The target is a bacterial tail assembly chaperone E/41/14-like protein.

Target sequence: MSSASTQPLPIVTSIDLLFPLDNGITKLVMRRPKVRDLRAADKIKGGPAEVEVSMFSNLCEVSPDDIDSMDMADYGELQKTYASFLSPRKKTSKSAASS

Starting minibinder sequence: SEEELREQEELMEILIRIVKRYFRGYKKALAENGNENSPAVQFVRRQLEPVFNFSKSYFEEYGEGFPKAEYFRKILEEVEKALQ

Co-folded model of the target and the binder:
Amino acid sequence: MSSASTQPLPIVTSIDLLFPLDNGITKLVMRRPKVRDLRAADKIKGGPAEVEVSMFSNLCEVSPDDIDSMDMADYGELQKTYASFLSPRKKTSKSAASS
Amino acid sequence: SEEELREQEELMEILIRIVKRYFRGYKKALAENGNENSPAVQFVRRQLEPVFNFSKSYFEEYGEGFPKAEYFRKILEEVEKALQ
Repeated sequence: MSSASTQPLPIVTSIDLLFPLDNGITKLVMRRPKVRDLRAADKIKGGPAEVEVSMFSNLCEVSPDDIDSMDMADYGELQKTYASFLSPRKKTSKSAASS
Repeated sequence: SEEELREQEELMEILIRIVKRYFRGYKKALAENGNENSPAVQFVRRQLEPVFNFSKSYFEEYGEGFPKAEYFRKILEEVEKALQ
């Protein structure tokens, strides 16, 4: 079989922090969300900010307090990274296998 | 496959709930601040918009045959109009 479609998609993205966290962290690595991450987010009680902080905490594997302590510019980079993972540009979404 | 269909429907159900929660937060922020340009409204808009865009695209691809398709479509239309 052809190996042409084995090119891996990016599964993580590294974010270099402009402002290191109090515990010395200078870089976060966000993994792509899976259905289980959205299912977990769905179960979180609270408003949108609480849901998003908890979700980023899981995707970056740091504590919610670490996310809460971020400079807003760095937090914005997490939002951009997360948004990029949700991009609808994947070509495979039209595959004939969808029926 | 039927398993893929069930997974697609589960994700659409989750997306309905998350979009509604974020949209509720957006509407609350707008009502409390009276101004779309306020930082509080813009913060919630940045939370809502990516999930909305994903949900709209996902619904366009997989929404045919979804039991709650009309409900989801109306939610997405309402959010889209609010974000214009």

All structures here were computed, and every change in binding reflects a prediction about the variant's interface rather than a measurement.

The first step, I18L and R21L in the binder's first helix, was predicted to strengthen binding greatly. Arg21 had hydrogen-bonded to the backbone of target Asp42 and Ile44 and touched Val51, whereas Leu21 lay against target Gly47, Pro48 and Val51. That nonpolar patch plausibly suits leucine better than a charged group. Ile18 had rested on target Leu38 and Asp42, while Leu18 only grazed Leu38 and Val51. Neither substitution was tested alone, and both entered the working design.

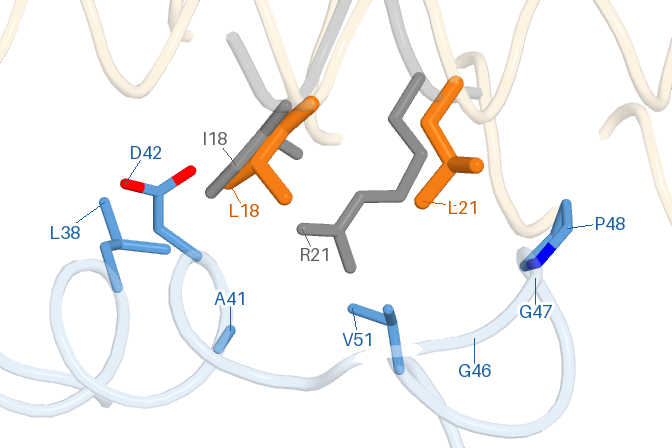
R21L and I18L near target Leu38, Asp42, Pro48 and Val51, with old side chains gray, new ones orange and target residues blue. Only one of the repeated predictions is pictured each time, with dashes for its possible hydrogen bonds; the text goes by what most predictions agree on, which may be fewer bonds.

With F43L and Y62N, the modelled interface improved. In the second helix, Phe43 had lain against target Met72, Tyr75 and Gln79. Leu43 kept the Tyr75 contact and made a backbone hydrogen bond to Gln79, so the smaller side chain may have let the helix settle closer. Binder position 62 had no lasting target contact either way. Both substitutions were carried forward.

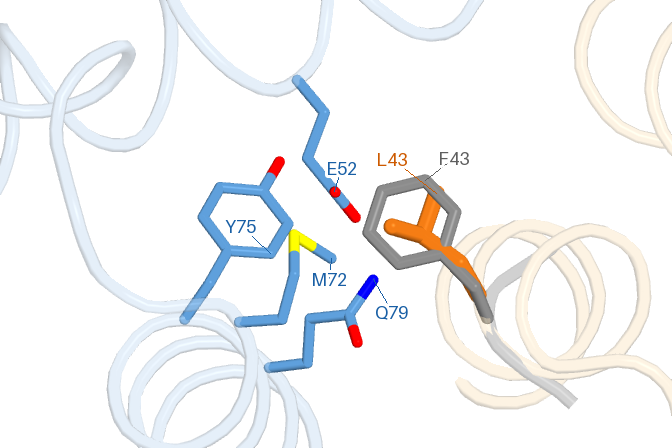
F43L beside target Met72, Tyr75 and Gln79.

Computed binding went down sharply with E10M and P50D, and the variant could not be placed reliably on the target. Methionine could not replace Glu10's salt bridge to target Arg39, and aspartate put a charge where Pro50 had met the nonpolar target residues Ala83 and Leu86. Either could have been responsible.

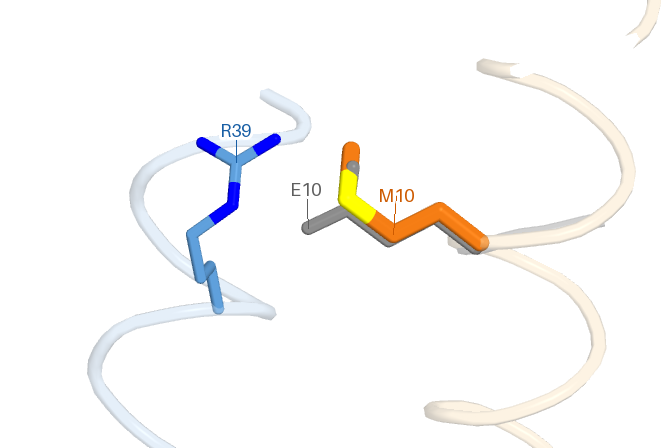
E10M, overlaid on the earlier design's pose, near target Arg39.

Q47L and F54I came out far behind in the prediction, leaving the binder's position uncertain. Gln47 had touched target Pro48 and hydrogen-bonded to Glu52, a bond leucine's side chain cannot make. Phe54 had covered target Leu86, which the shorter isoleucine might not reach as well.

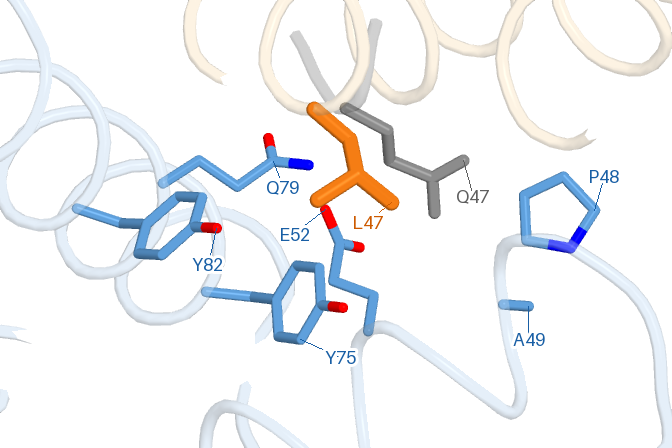
Q47L among target Pro48, Ala49 and Glu52.

Pairing E10K with L15Q was predicted to impair binding severely, and no dependable arrangement of the complex emerged. Lysine put a positive charge where Glu10 had paired with target Arg39, making repulsion a likely contributor. Leu15 had only brushed target Leu38, though a polar replacement might also have disturbed the binder's own core.

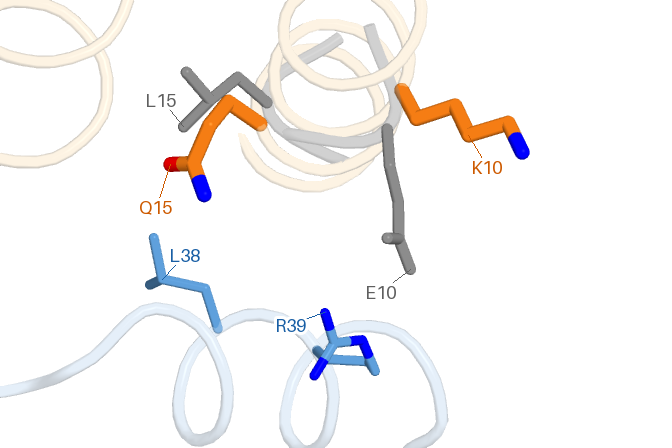
L15Q and E10K, overlaid on the earlier design's pose, near target Leu38 and Arg39.

Under L11Y alone, the modelled interface deteriorated markedly. Leu11 had touched target Val35, and Tyr11 reached Leu38 as well. However, binder Glu10 lost its salt bridge to target Arg39, and binder Ile14 lost contact with Leu38. The bulky ring apparently gained its contact by displacing its neighbours.

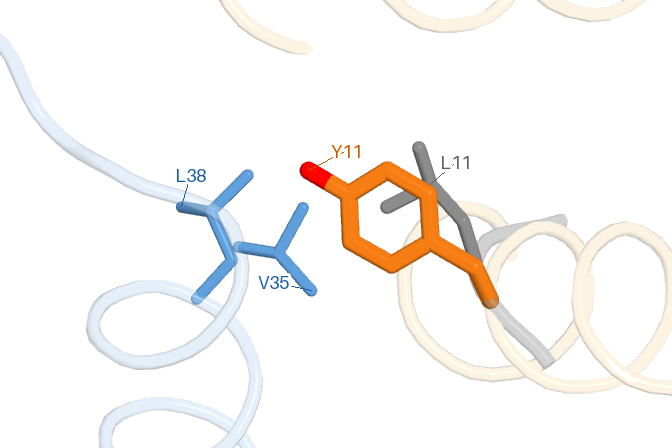
L11Y against target Val35 and Leu38.

E10S with L21F was predicted to weaken binding greatly. Ser10 still hydrogen-bonded to target Arg39 but lacked the complementary charge, while Phe21 met the same target patch as Leu21. Binder Leu18 gained contact with target Asp42, but the second helix lost its hydrogen bonds from Leu43 to target Gln79 and from Gln47 to target Glu52. The weaker pairing, the larger ring or both may have shifted the binder.

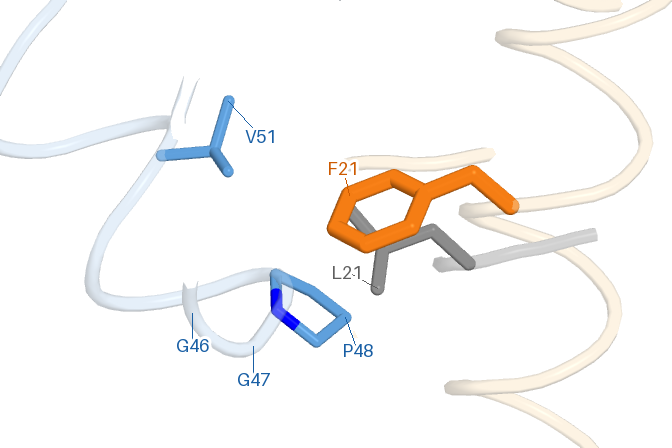
L21F beside target Gly47, Pro48 and Val51.

The single substitution I14H sent computed binding far down, with no trustworthy placement of the binder. Ile14 had nestled against target Leu38, Arg39 and Asp42. A flat, polar ring is probably a poor replacement for a branched hydrocarbon in that spot.

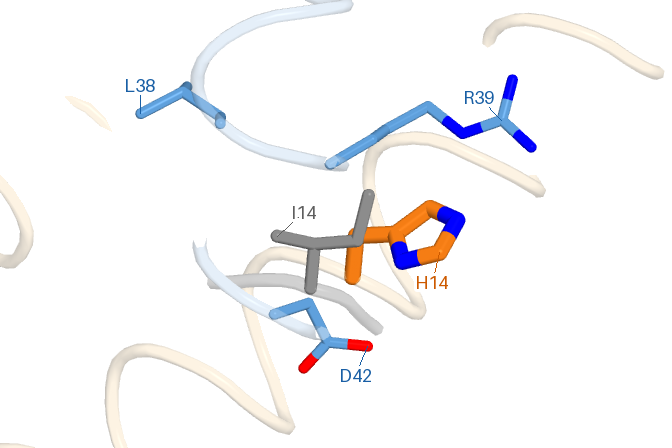
I14H among target Leu38, Arg39 and Asp42.

Y22W and E61Y came out behind in the prediction. Tyr22 had touched only target Pro48, whereas Trp22 also hydrogen-bonded to its backbone and reached Val51 and Glu52. Binder Pro50 gained target Tyr82, but Leu43 and Arg46 lost interactions with target Gln79, and Gln47 lost its bond to target Glu52. Since binder position 61 stayed clear of the target, the larger ring at 22 may have unsettled the second helix.

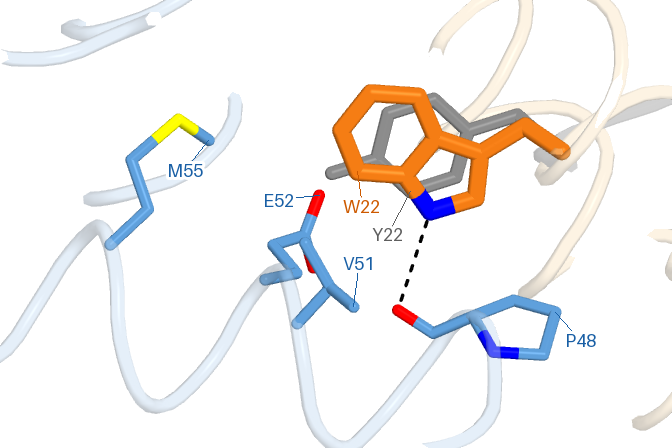
Y22W near target Pro48, Val51 and Glu52.

On its own, Q47M was predicted to improve binding. Met47 gave up glutamine's hydrogen bond to target Glu52 but stayed against Pro48 and Glu52 and added Ala49. A flexible, nonpolar chain seemed to fit this surface well enough to outweigh the lost bond. Met47 joined the working design.

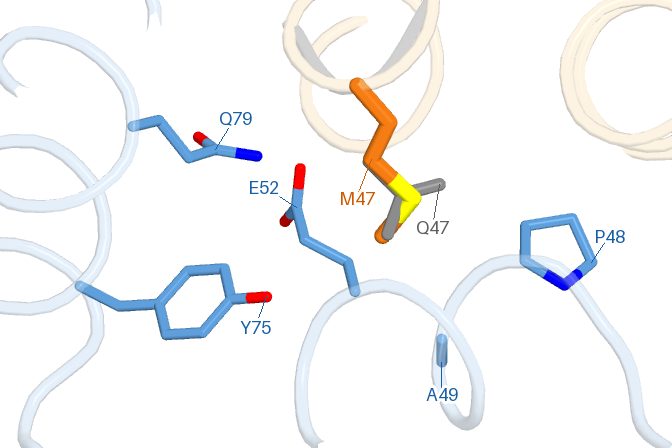
Q47M against target Pro48, Ala49 and Glu52.

Y22F with Y71E left computed binding essentially unchanged. Phe22 rested on target Pro48 just as Tyr22 had, suggesting that the hydroxyl mattered little. Binder Leu18 picked up target Leu38, and position 71, in the third helix, made no stable target contact with either residue. Neither substitution was kept.

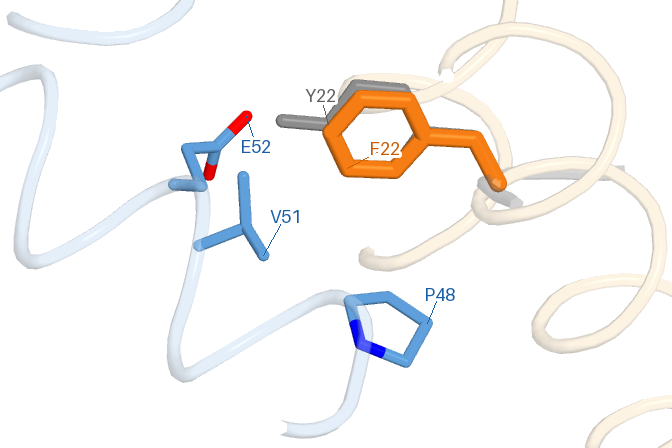
Y22F beside target Pro48.

After Y22K and S57N, the modelled interface deteriorated badly, and the binder's placement became unreliable. Lysine replaced the ring on target Pro48 with a flexible, charged chain, and asparagine added bulk where Ser57 had met target Pro88. The lost ring is a plausible cause, but the two effects could not be separated.

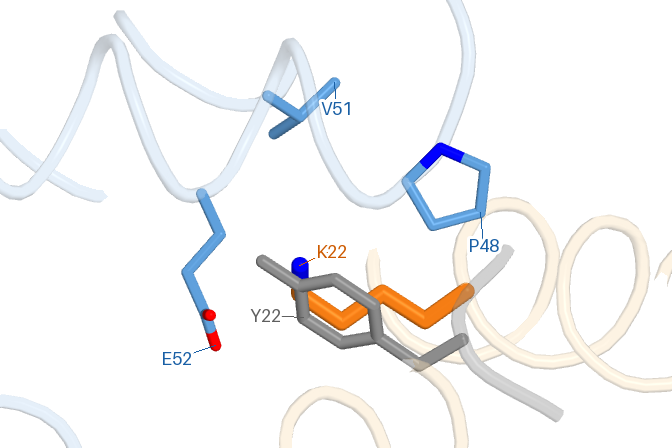
Y22K near target Pro48, Val51 and Glu52.

A large drop in predicted binding followed L18E and E61H. In the working design, Leu18 sat against target Ala41, whereas Glu18 merely skimmed Leu38. A carboxylate in these largely nonpolar surroundings, close to target Asp42, was probably unfavorable. His61 also lost Glu61's faint contact with target Lys94.

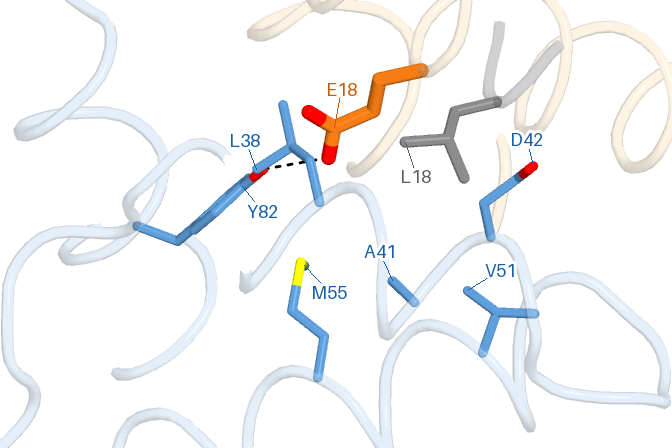
L18E near target Leu38, Ala41 and Asp42.

M47Y and E61L fell far behind in the prediction. Tyr47 touched the same target residues as Met47, and binder Tyr22 gained target Val51, but binder Leu43 and Arg46 both lost their hydrogen bonds to target Gln79. The rigid ring may have pushed the second helix away. Leu61 also gave up the marginal contact with target Lys94.

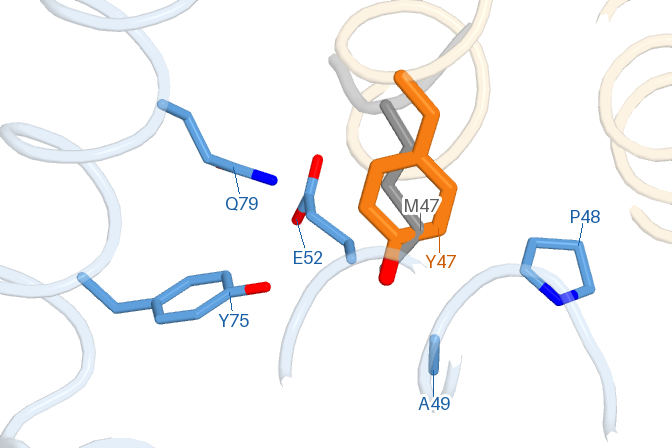
M47Y among target Pro48, Ala49, Glu52 and Gln79.

M47Q and N62Y, which restored two starting residues, were predicted to weaken binding. Gln47 regained its hydrogen bond to target Glu52 but lost Ala49, while binder position 62 remained away from the target. This agreed with the earlier advantage of methionine over glutamine.

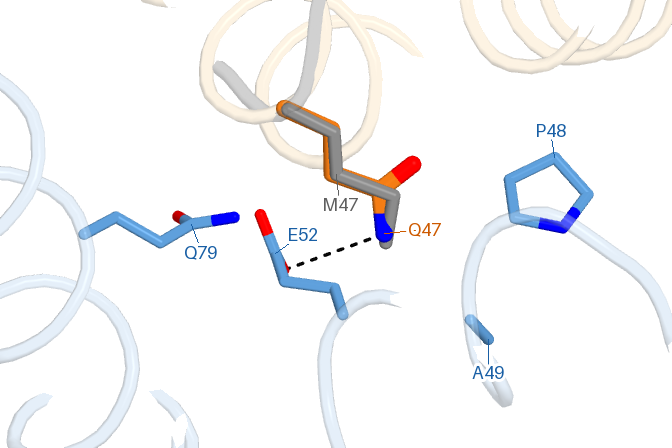
M47Q beside target Pro48, Ala49 and Glu52.

With L43S and S57T, computed binding went down steeply. In the working design, Leu43 lay against target Met72 and Tyr75 and made a backbone hydrogen bond to Gln79, but Ser43 retained just a slight touch of Gln79. Thr57 kept serine's contact with target Pro88, so the lost hydrophobic cover at 43 was the likelier cause.

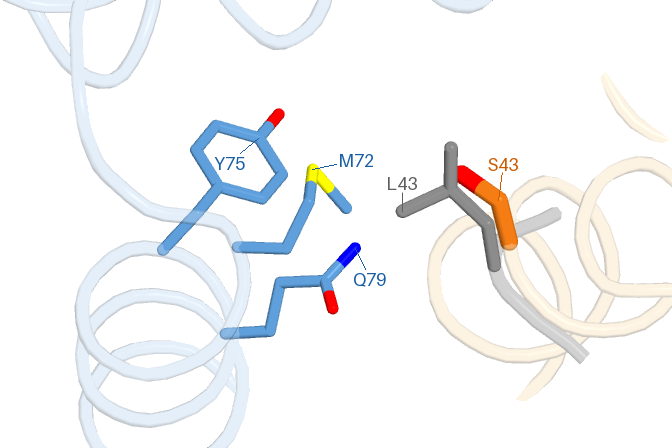
L43S near target Met72, Tyr75 and Gln79.

S57A made no appreciable difference to predicted binding. Ala57 no longer held serine's contact with target Pro88, which suggested that this contact contributed little. The working design kept Ser57.

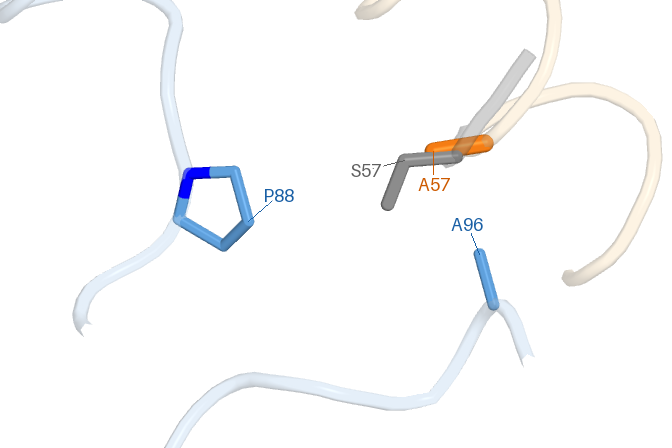
S57A near target Pro88.

The best design carried I18L, R21L, F43L, Q47M and Y62N. Its interface was modelled with confidence, and it came out far ahead of the starting design in the prediction.

Final minibinder sequence: SEEELREQEELMEILIRLVKLYFRGYKKALAENGNENSPAVQLVRRMLEPVFNFSKSYFEENGEGFPKAEYFRKILEEVEKALQ

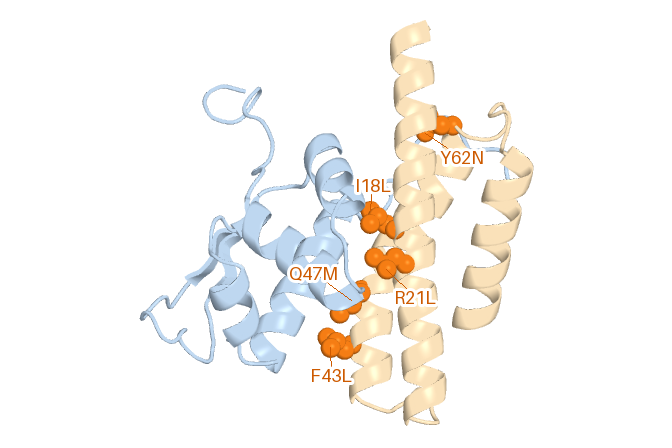
The whole final complex, with the target pale blue, the binder pale orange and side chains that differ from the start as orange spheres.

Against this target, the predictions favor two helices presenting mostly medium-sized nonpolar side chains, supported by complementary charges. On the binder's first helix, they favor leucine at 11 against target Val35, isoleucine at 14 against Leu38, leucine at 18 against Ala41, and leucine at 21 on Gly47, Pro48 and Val51. Tyrosine or phenylalanine at 22 covers target Pro48. Binder Glu10 pairs with target Arg39, and every variant that replaced it fared much worse, though always alongside another substitution. Binder Arg17, which was never varied, pairs with target Asp42.

On the second helix, the predictions favor leucine at 43 against target Met72 and Tyr75, and methionine at 47 across Pro48, Ala49 and Glu52, with the hydrogen bonds from binder Leu43 and Arg46 to target Gln79 intact. Binder Pro50 and Phe54 cover target Ala83 and Leu86, although their individual importance was not isolated, and position 57 accepts serine or alanine.

The predictions argue against tyrosine at binder position 11 and histidine at 14. Less directly, they discourage polar or charged residues at 18, 22, 43 and 50, and larger rings at 21, 22 and 47, which kept or added local contacts while hydrogen bonds elsewhere were lost.